# Mutating a minibinder against pseudoazurin

The binder covers a surface made mostly of loops on pseudoazurin, a copper-binding electron carrier, here from Gammaproteobacteria. A loop rich in charged residues runs beside a patch of methionine, proline and histidine side chains.

Target sequence: MIRTALVTALLTVMPTLSYSADHTVKMVNQNEWGTMAFEPSFLKVEVGDTVTFEPTDYGHNAVTLNYMIPRGANRYRGEINKEITMTINKPGFYGIECAPHLTMGMVMIIQAGNADITEFNIPSSLPKRAESRFKAIKAYAMKQ

Starting binder, 91 residues: LPAIEEVLEEVDLSEEEKREIAEPYYKFIYYYQLMNDDDPNYIIGGDDDDGGGGGFTPARRRKRLRIKRRLRRLFRKHPELRRYFRKYFFP

Co-folded model of the target and the binder:
């Protein structure tokens, strides 16, 4: 009788606790993206992270474009010249505008998690400069 | 509503005068959009705590009307601006 002693190696899988990060986005009158811009204009985050929009220059707010955010995502409308902190509660893409400057192209993209940037849809119903800036930001994000 | 910076580039005003017009215009845009978007799931930022969500309240209406009256006075003072805002402020 051959008694094989099977030594079971107990692998302890340590849970990786993800702490939320806080990201900062400045609202500025000019940067490399053009006149009236978010800085950065593309931001990759994890679900549960926060994004704080700082009123660096005068005359800006941050507003979720509610047709350009994931289903069930938190929706925000910042007051002009005030800081707002957004909690990113769903994976996917978030289109953000500055309300008075949408027609000047003041938008940004937030990518939450592992969503595929090629699937970010830019509506043709947007003002022309907003559509154009979203396309430029998307092209940048695809190279990262 | 037009971007105020593009309108102000076309008129001969000082930078102080341009900011005097732009400031109430940005707040008007904010309240105009806030009151016309009745999504109750908005989280409203800043010091304007009107009970959360978008949509109409009497307080928001009063603020918008006060700002609109200020803008009308500024546009009368600078009549070269009126043609850009006639539809929205002088129907």
């Amino acid at each position: 009788m051959i008694r094989t002693a099977l030594v079971t190696a107990l692998l302890t899988v340590m849970p990786t606790l993800s702490y939320s990060a806080d990201h900062t986005v400045k609202m500025v009158n000019q940067n490399e993206w053009g006149t009236m811009a978010f800085e950065p204009s593309f931001l990759k985050v994890e679900v549960g992270d926060t994004v704080t929009f700082e009123p660096t220059d005068y005359g800006h707010n941050a507003v979720t474009l509610n047709y350009m955010i994931p289903r069930g995502a938190n929706r925000y409308r910042g007051e002009i010249n005030k800081e707002i902190t957004m909690t990113i509660n769903k994976p996917g893409f978030y289109g953000i505008e500055c309300a008075p400057h949408l027609t000047m192209g003041m938008v940004m993209i937030i990518q939450a998690g592992n969503a595929d940037i090629t699937e970010f849809n830019i509506p043709s119903s947007l003002p022309k400069r907003a559509e154009s800036r979203f396309k430029a930001i998307k092209a940048y994000a695809m190279k990262q | 509503l037009p971007a105020i910076e593009e309108v102000l580039e076309e008129v001969d005003l000082s930078e102080e005068e341009k900011r005097e017009i732009a400031e109430p215009y940005y707040k008007f845009i904010y309240y105009y959009q806030l009151m016309n978007d009745d999504d109750p799931n908005y989280i409203i930022g800043g010091d304007d705590d009107d009970g959360g969500g978008g949509g109409f309240t009497p307080a928001r209406r009063r603020k918008r009307l006060r700002i609109k009256r200020r803008l009308r006075r500024l546009f009368r003072k600078h009549p070269e601006l009126r043609r850009y805002f006639r539809k929205y402020f002088f129907p």

All structures and outcomes here are computed predictions, not measurements. Each trial mutates the current lead, the best binder so far, beginning with the starting design.

## Trial 1: E6R, E23F, D39L, N41R

Problem: Binder E6 and D39 form salt bridges with target R129 and R75, respectively. Binder E23 touches target Y58, and N41 grazes target R75. How do these four mutations affect the binder?

Solution: The variant probably underperforms the start by a wide margin, and has no reliable pose. Removing acids and adding arginines near target arginines may turn attraction into repulsion.

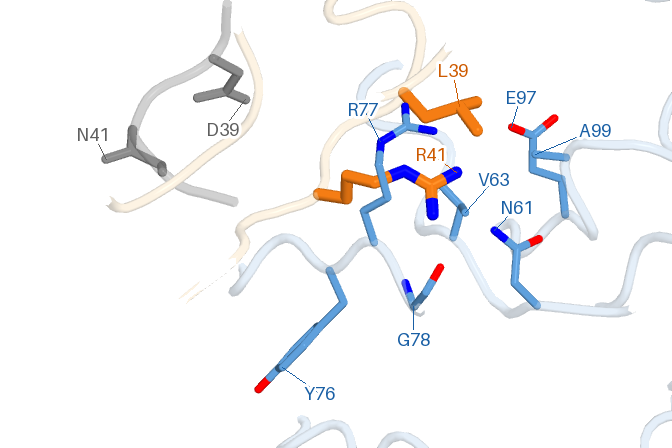
D39L and N41R are laid onto the earlier pose near target Y76 and R77, with old side chains gray, new ones orange and target residues blue. Here and below, any dashes link polar atoms that lie close in one sampled model; some don't hold up in repeat predictions, and the text doesn't count them.

## Trial 2: E6G, D47Q

Problem: Binder E6, in helix 1, contacts target M104 and R129, while loop residue D47 pairs with target K82. What do E6G and D47Q do to binding?

Solution: Predicted binding strength decreases. The binder's placement is uncertain, but neither replacement can form a salt bridge, and glycine may loosen the helix.

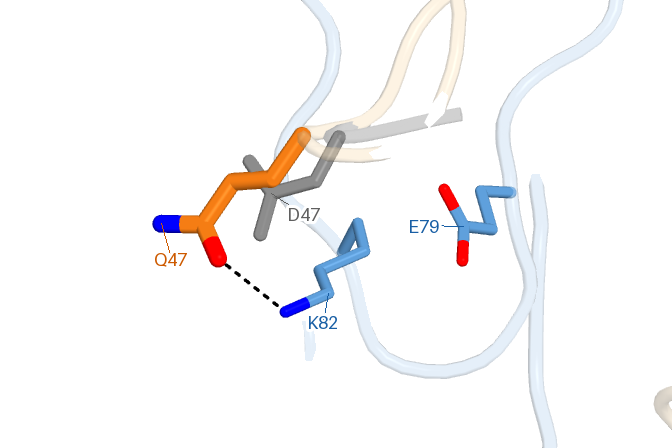
D47Q is shown with target E79 and K82.

## Trial 3: E5P, G52P

Problem: Binder E5 lies against target M36 and M104 and hydrogen-bonds to target H101. The binder's G52 has no lasting contact. Would two prolines make binding weaker or stronger?

Solution: Weaker, the prediction suggests, with no dependable pose. Proline cannot reproduce glutamate's side-chain hydrogen bond and may restrict the backbone at either site.

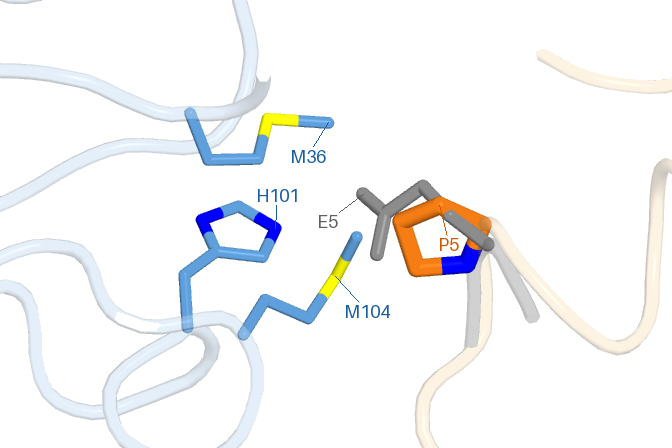
E5P is shown with target M36, H101 and M104.

## Trial 4: E6Y, L34Q

Problem: Binder E6 pairs with target R129, and L34, in helix 2, rests on target R77. How does the E6Y, L34Q variant compare?

Solution: It is predicted to roughly match the current lead, which stays. Binder Y6 touches target M104 and hydrogen-bonds to target R129, perhaps compensating for the salt bridge. Binder Q34 still meets target R77.

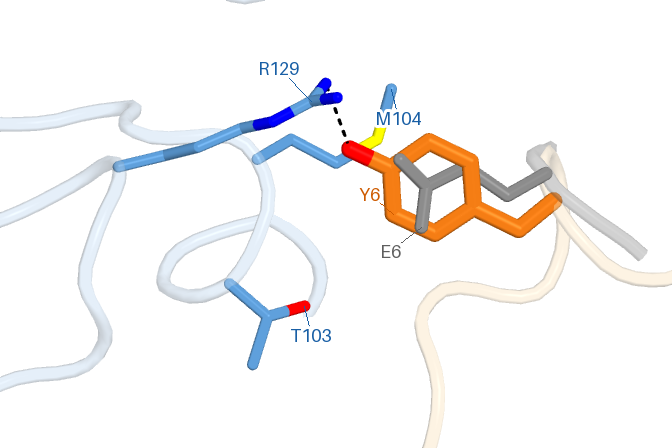
E6Y is shown with target T103, M104 and R129.

## Trial 5: E10K, Y26Q, Y30W, L34I

Problem: Binder Y26 contacts target Y58, G59, I80, P100 and H101, while Y30 spans target R77 to I80. Binder L34 touches target R77, and E10 has no steady partner. What is the impact of mutating all four?

Solution: Computed binding strength decreases. Binder Q26 misses target Y58 and H101, and W30 bonds to the target's G78 backbone but leaves I80. Binder I34 keeps its contact. Poorer packing along helix 2 is a plausible cause.

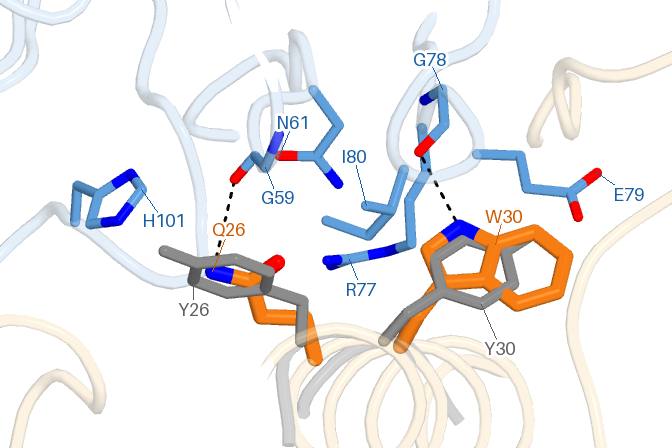
Y26Q and Y30W are shown with target G59, G78, I80 and H101.

## Trial 6: Y26T, N41L, I43M

Problem: Binder Y26 sits against target I80 and P100, and N41 skims target R75. Binder I43 touches target N74 and Y76 and pairs its backbone with target R75 and R77. Would this variant bind more weakly or more strongly?

Solution: More weakly, by prediction. No clear pose emerges, though threonine may be too short to replace the ring, and methionine may hold the paired backbone less firmly.

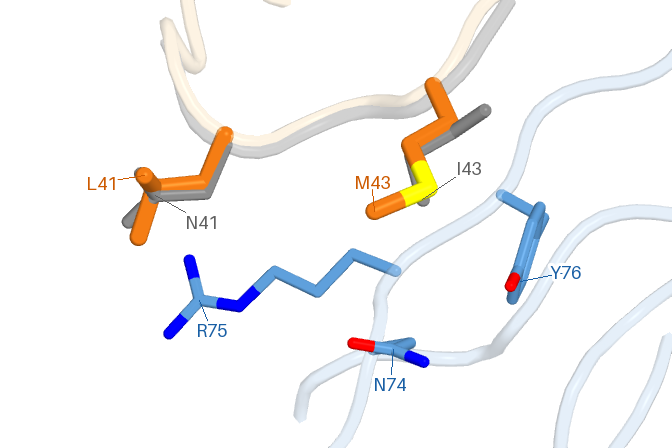
I43M and N41L are shown with target N74, R75 and Y76.

## Trial 7: E10K, Y42F, G45S, R60K

Problem: In the binder's loop, Y42 hydrogen-bonds to target N66 and R77, and G45 bonds to the target's R77 backbone. Binder E10 and R60 lack steady contacts. How does this combination fare?

Solution: It is predicted to far outperform the start and becomes the current lead. Binder F42 packs along target R75 to R77 without those hydrogen bonds. Binder S45 now touches target E79 and bonds to its backbone, which may anchor the loop, although no mutation is tested alone.

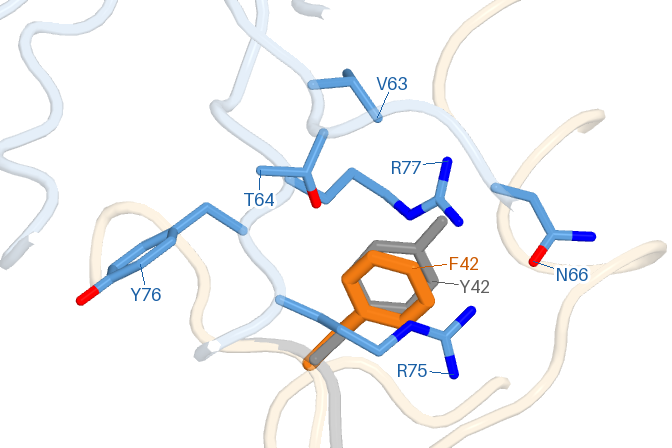
Y42F is shown with target N66, R75, Y76 and R77.

## Trial 8: Y26H, F42Y, I44T

Problem: Binder Y26 occupies the patch around target P100, F42 lines target R75 to R77, and I44 brushes target R77 and I84. What do these mutations do to binding?

Solution: Predicted binding strength increases, and all three carry forward. Binder H26 retains target G59, I80, P100 and H101, Y42 packs as phenylalanine does, and T44 stays peripheral. New contacts from binder K27 to target I80 and binder S45 to target K82 suggest a closer fit.

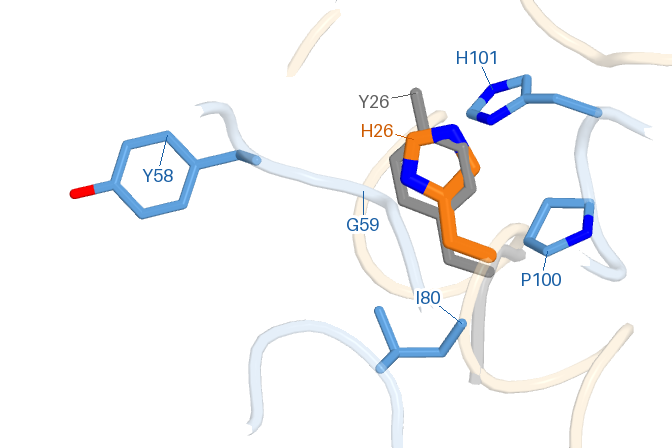
Y26H is shown with target Y58, G59, I80, P100 and H101.

## Trial 9: E6A, Q33R

Problem: Binder E6 contacts target M104 and R129, and Q33 hydrogen-bonds to target R77 and E97. Would E6A with Q33R weaken or strengthen binding?

Solution: Probably neither: the predictions are roughly equal, so the current lead stays. Binder A6 loses contact, while R33 pairs with target E97 and touches target A99. The effects may cancel, or both may be small.

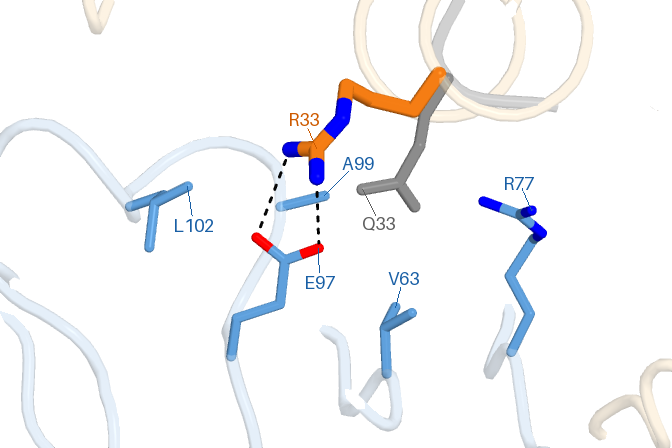
Q33R is shown with target R77, E97 and A99.

## Trial 10: H26I, Q33Y

Problem: Binder H26 nestles against target I80 and P100, while Q33 links target R77 and E97. How do H26I and Q33Y affect the binder?

Solution: The variant probably falls far below the current lead and cannot be placed reliably. Branched isoleucine may fit poorly where a flat ring sits, and tyrosine may crowd the glutamine's site.

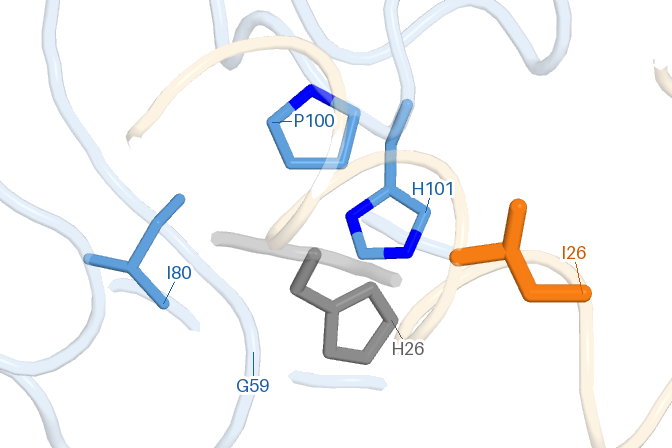
H26I is laid onto the earlier pose beside target G59, I80, P100 and H101.

## Trial 11: A3V, H26F, Y30E

Problem: Binder A3 touches target M104, H26 reaches target P100 and H101, and Y30 covers target R77 to I80. What is the impact of these mutations?

Solution: Modelled binding strength drops sharply. Binder V3 keeps its contact, F26 trades target H101 for Y58, and E30 loses target R77 and G78. Placing an acid beside target E79 may compound the lost packing.

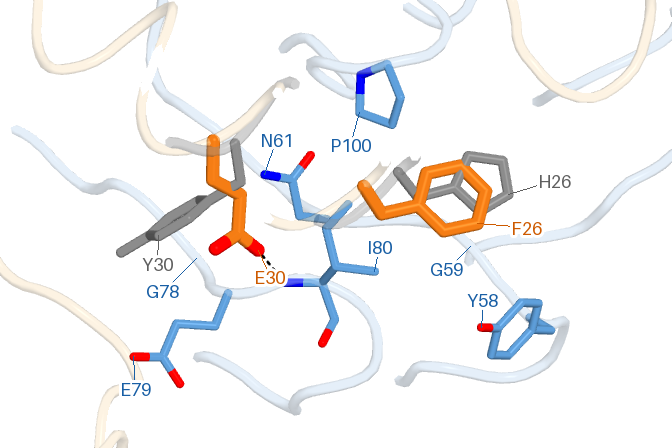
H26F and Y30E are shown with target Y58, E79, I80 and P100.

## Trial 12: Y30R, Y42I, I43T

Problem: Binder Y30, Y42 and I43 together cover the target loop from N74 to I80. Would replacing them make binding weaker or stronger?

Solution: Much weaker, the prediction says. Binder R30 bonds to the target backbone, and I42 keeps the same neighbors. Binder T43 preserves the backbone pairing but loses target N74. The new hydrogen bonds may not repay the loss of aromatic and nonpolar surface.

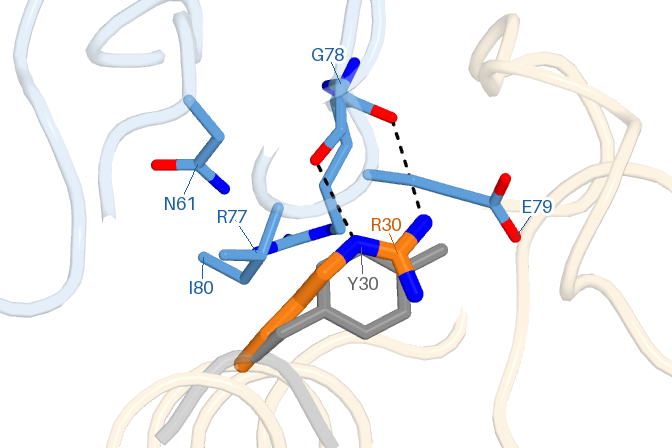
Y30R is shown with target R77, G78, E79 and I80.

## Trial 13: E6Q, I29K, Q33E, D37P

Problem: Binder E6 and D37 form salt bridges with target R129 and R77, respectively. Binder I29 rests on target A99 and P100, and Q33 bonds to target R77 and E97. How does this variant compare?

Solution: It probably underperforms the current lead badly, with no trustworthy pose. Possible causes include the lost salt bridges, a lysine on a nonpolar patch and an acid facing target E97.

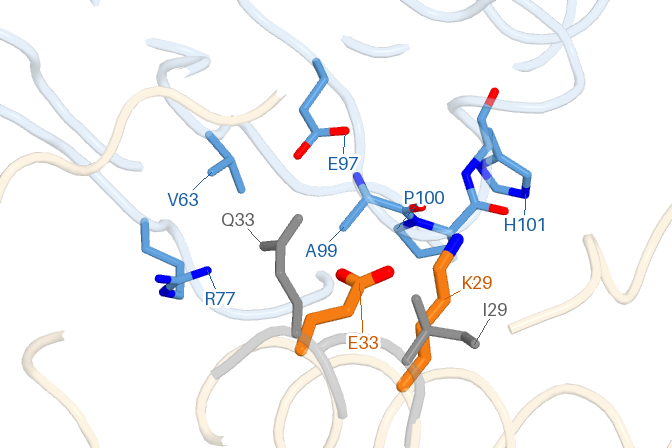
Q33E and I29K are laid onto the earlier pose near target R77, E97, A99 and P100.

## Trial 14: L34I, R64Y

Problem: Binder L34 leans on target R77, while R64, in helix 3, has no steady target contact. What do L34I and R64Y do to binding?

Solution: Predicted binding strength increases, making this the current lead. Binder I34 still meets target R77, and Y64 remains off the interface. Binder D47 gains a salt bridge to target K82 but also nears the acidic target E79. The contacts do not clearly explain the gain.

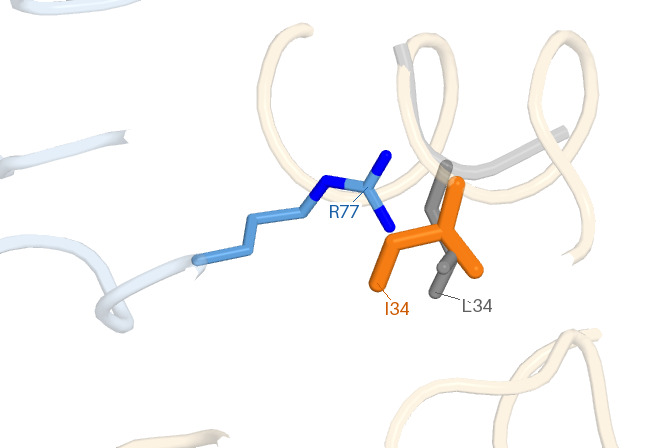
L34I is shown with target R77.

## Trial 15: E6V, Y30M

Problem: Binder E6 contacts target M104 and R129, and Y30 lies along target R77 to I80. Would E6V with Y30M bind more weakly or more strongly?

Solution: Probably neither, as computed, and the current lead stays. Binder V6 keeps target M104, and M30 keeps target E79 and I80. Uncharged methionine may preserve enough packing to stand in for the ring.

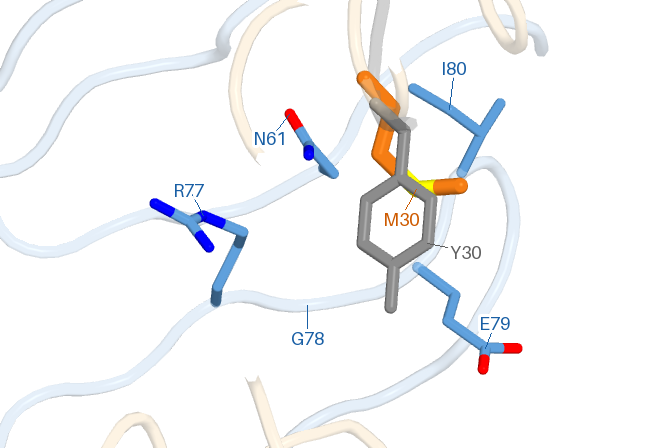
Y30M is shown with target R77, G78, E79 and I80.

## Trial 16: E6D, K27R, I34V, Y42F

Problem: Binder E6 pairs with target R129, K27 touches target I80, and both I34 and Y42 meet target R77. How do these mutations affect the binder?

Solution: The variant probably matches the current lead and is not kept. Binder D6 retains the salt bridge but leaves target M104. The other replacements keep their partners, presumably because their chemistry changes little.

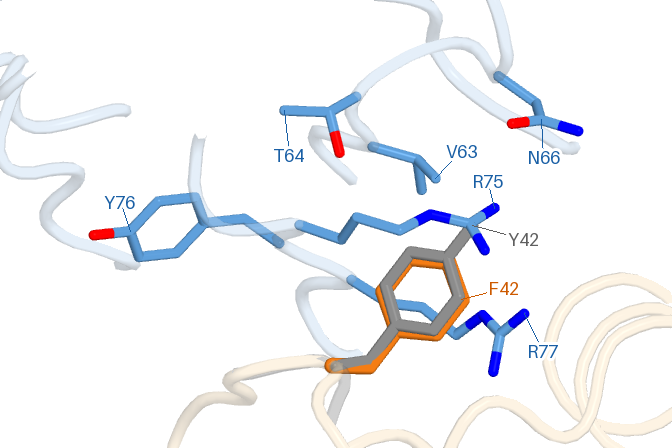
Y42F is shown with target R75, Y76 and R77.

## Trial 17: Y30K, I43V, D48N

Problem: Binder Y30 covers target R77 to I80, I43 touches target N74 and Y76, and D48 sits against the like-charged target E79. What is the impact of changing all three?

Solution: Predicted binding strength falls steeply. Binder K30 and N48 only graze the target, and V43 loses target N74 while keeping its backbone bonds. Lost packing likely outweighs any relief from charge repulsion.

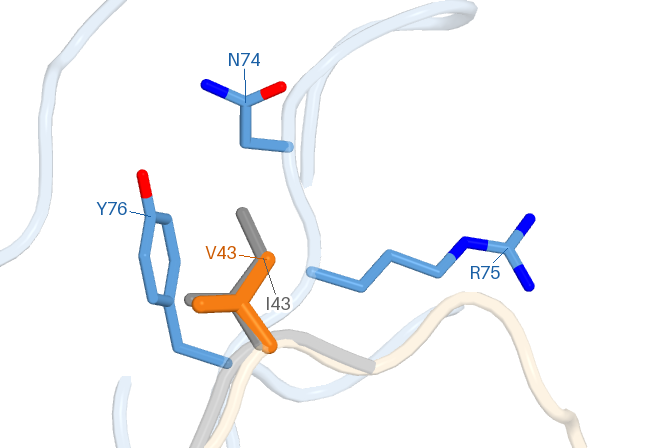
I43V is shown with target N74, R75 and Y76.

## Trial 18: I34L, T44F, S45G, K77R

Problem: Binder I34 rests on target R77, T44 skims target R77 and I84, and S45 bonds to the target's E79 backbone. The binder's own K77 has no steady contact. Would this variant bind more weakly or more strongly?

Solution: Much more weakly, by prediction. Binder L34 and F44 both touch target R77, but G45 loses the bond to target E79, and binder Q33 loses its hydrogen bonds. This fits an anchoring role for serine without isolating it.

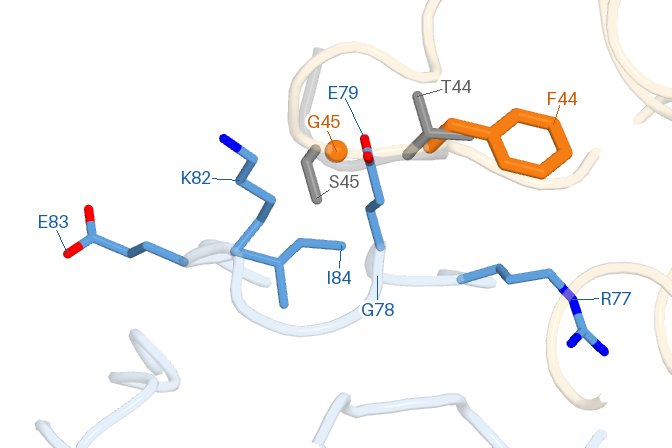
S45G and T44F are shown with target R77, E79 and I84.

## The resulting design

The best design comes from trial 14 and is predicted to be far better than the start, with a confidently modelled interface. It carries E10K, Y26H, L34I, I44T, G45S, R60K and R64Y.

Final sequence: LPAIEEVLEKVDLSEEEKREIAEPYHKFIYYYQIMNDDDPNYITSGDDDDGGGGGFTPAKRRKYLRIKRRLRRLFRKHPELRRYFRKYFFP

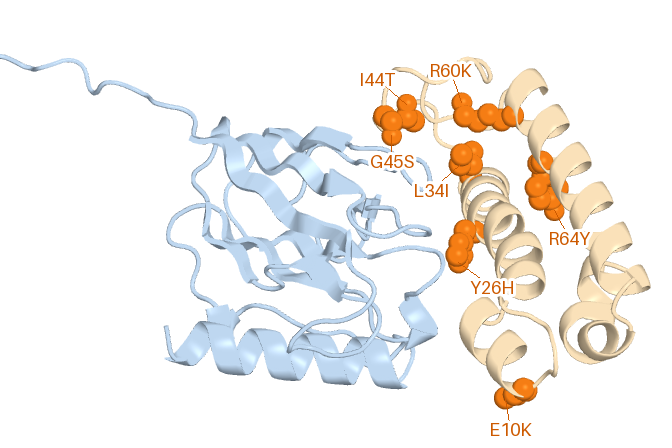
The final complex has the target in pale blue, the binder in pale orange and side chains that differ from the start as orange spheres.

## What this target wants from a binder

Every trial combines mutations, so preferences at single positions are inferences. Along binder helix 2, the predictions favor histidine or tyrosine at 26 and a nonpolar residue at 29, both against target P100. Position 30 suits tyrosine or methionine reaching target I80. Glutamine at 33 bonds to target R77 and E97, with isoleucine or valine beside it at 34.

In the binder's loop, they favor an aromatic ring at 42, isoleucine at 43 against target N74 and Y76, and serine at 45 for the target's E79 backbone. Binder acids at 37, 39 and 47 complement target R77, R75 and K82. In helix 1, glutamate at 5 bonds to target H101, while position 6 accepts several side chains.

The predictions argue against a charge at binder position 30, smaller side chains at 43, prolines at 5 or 37, and removing several salt bridges at once.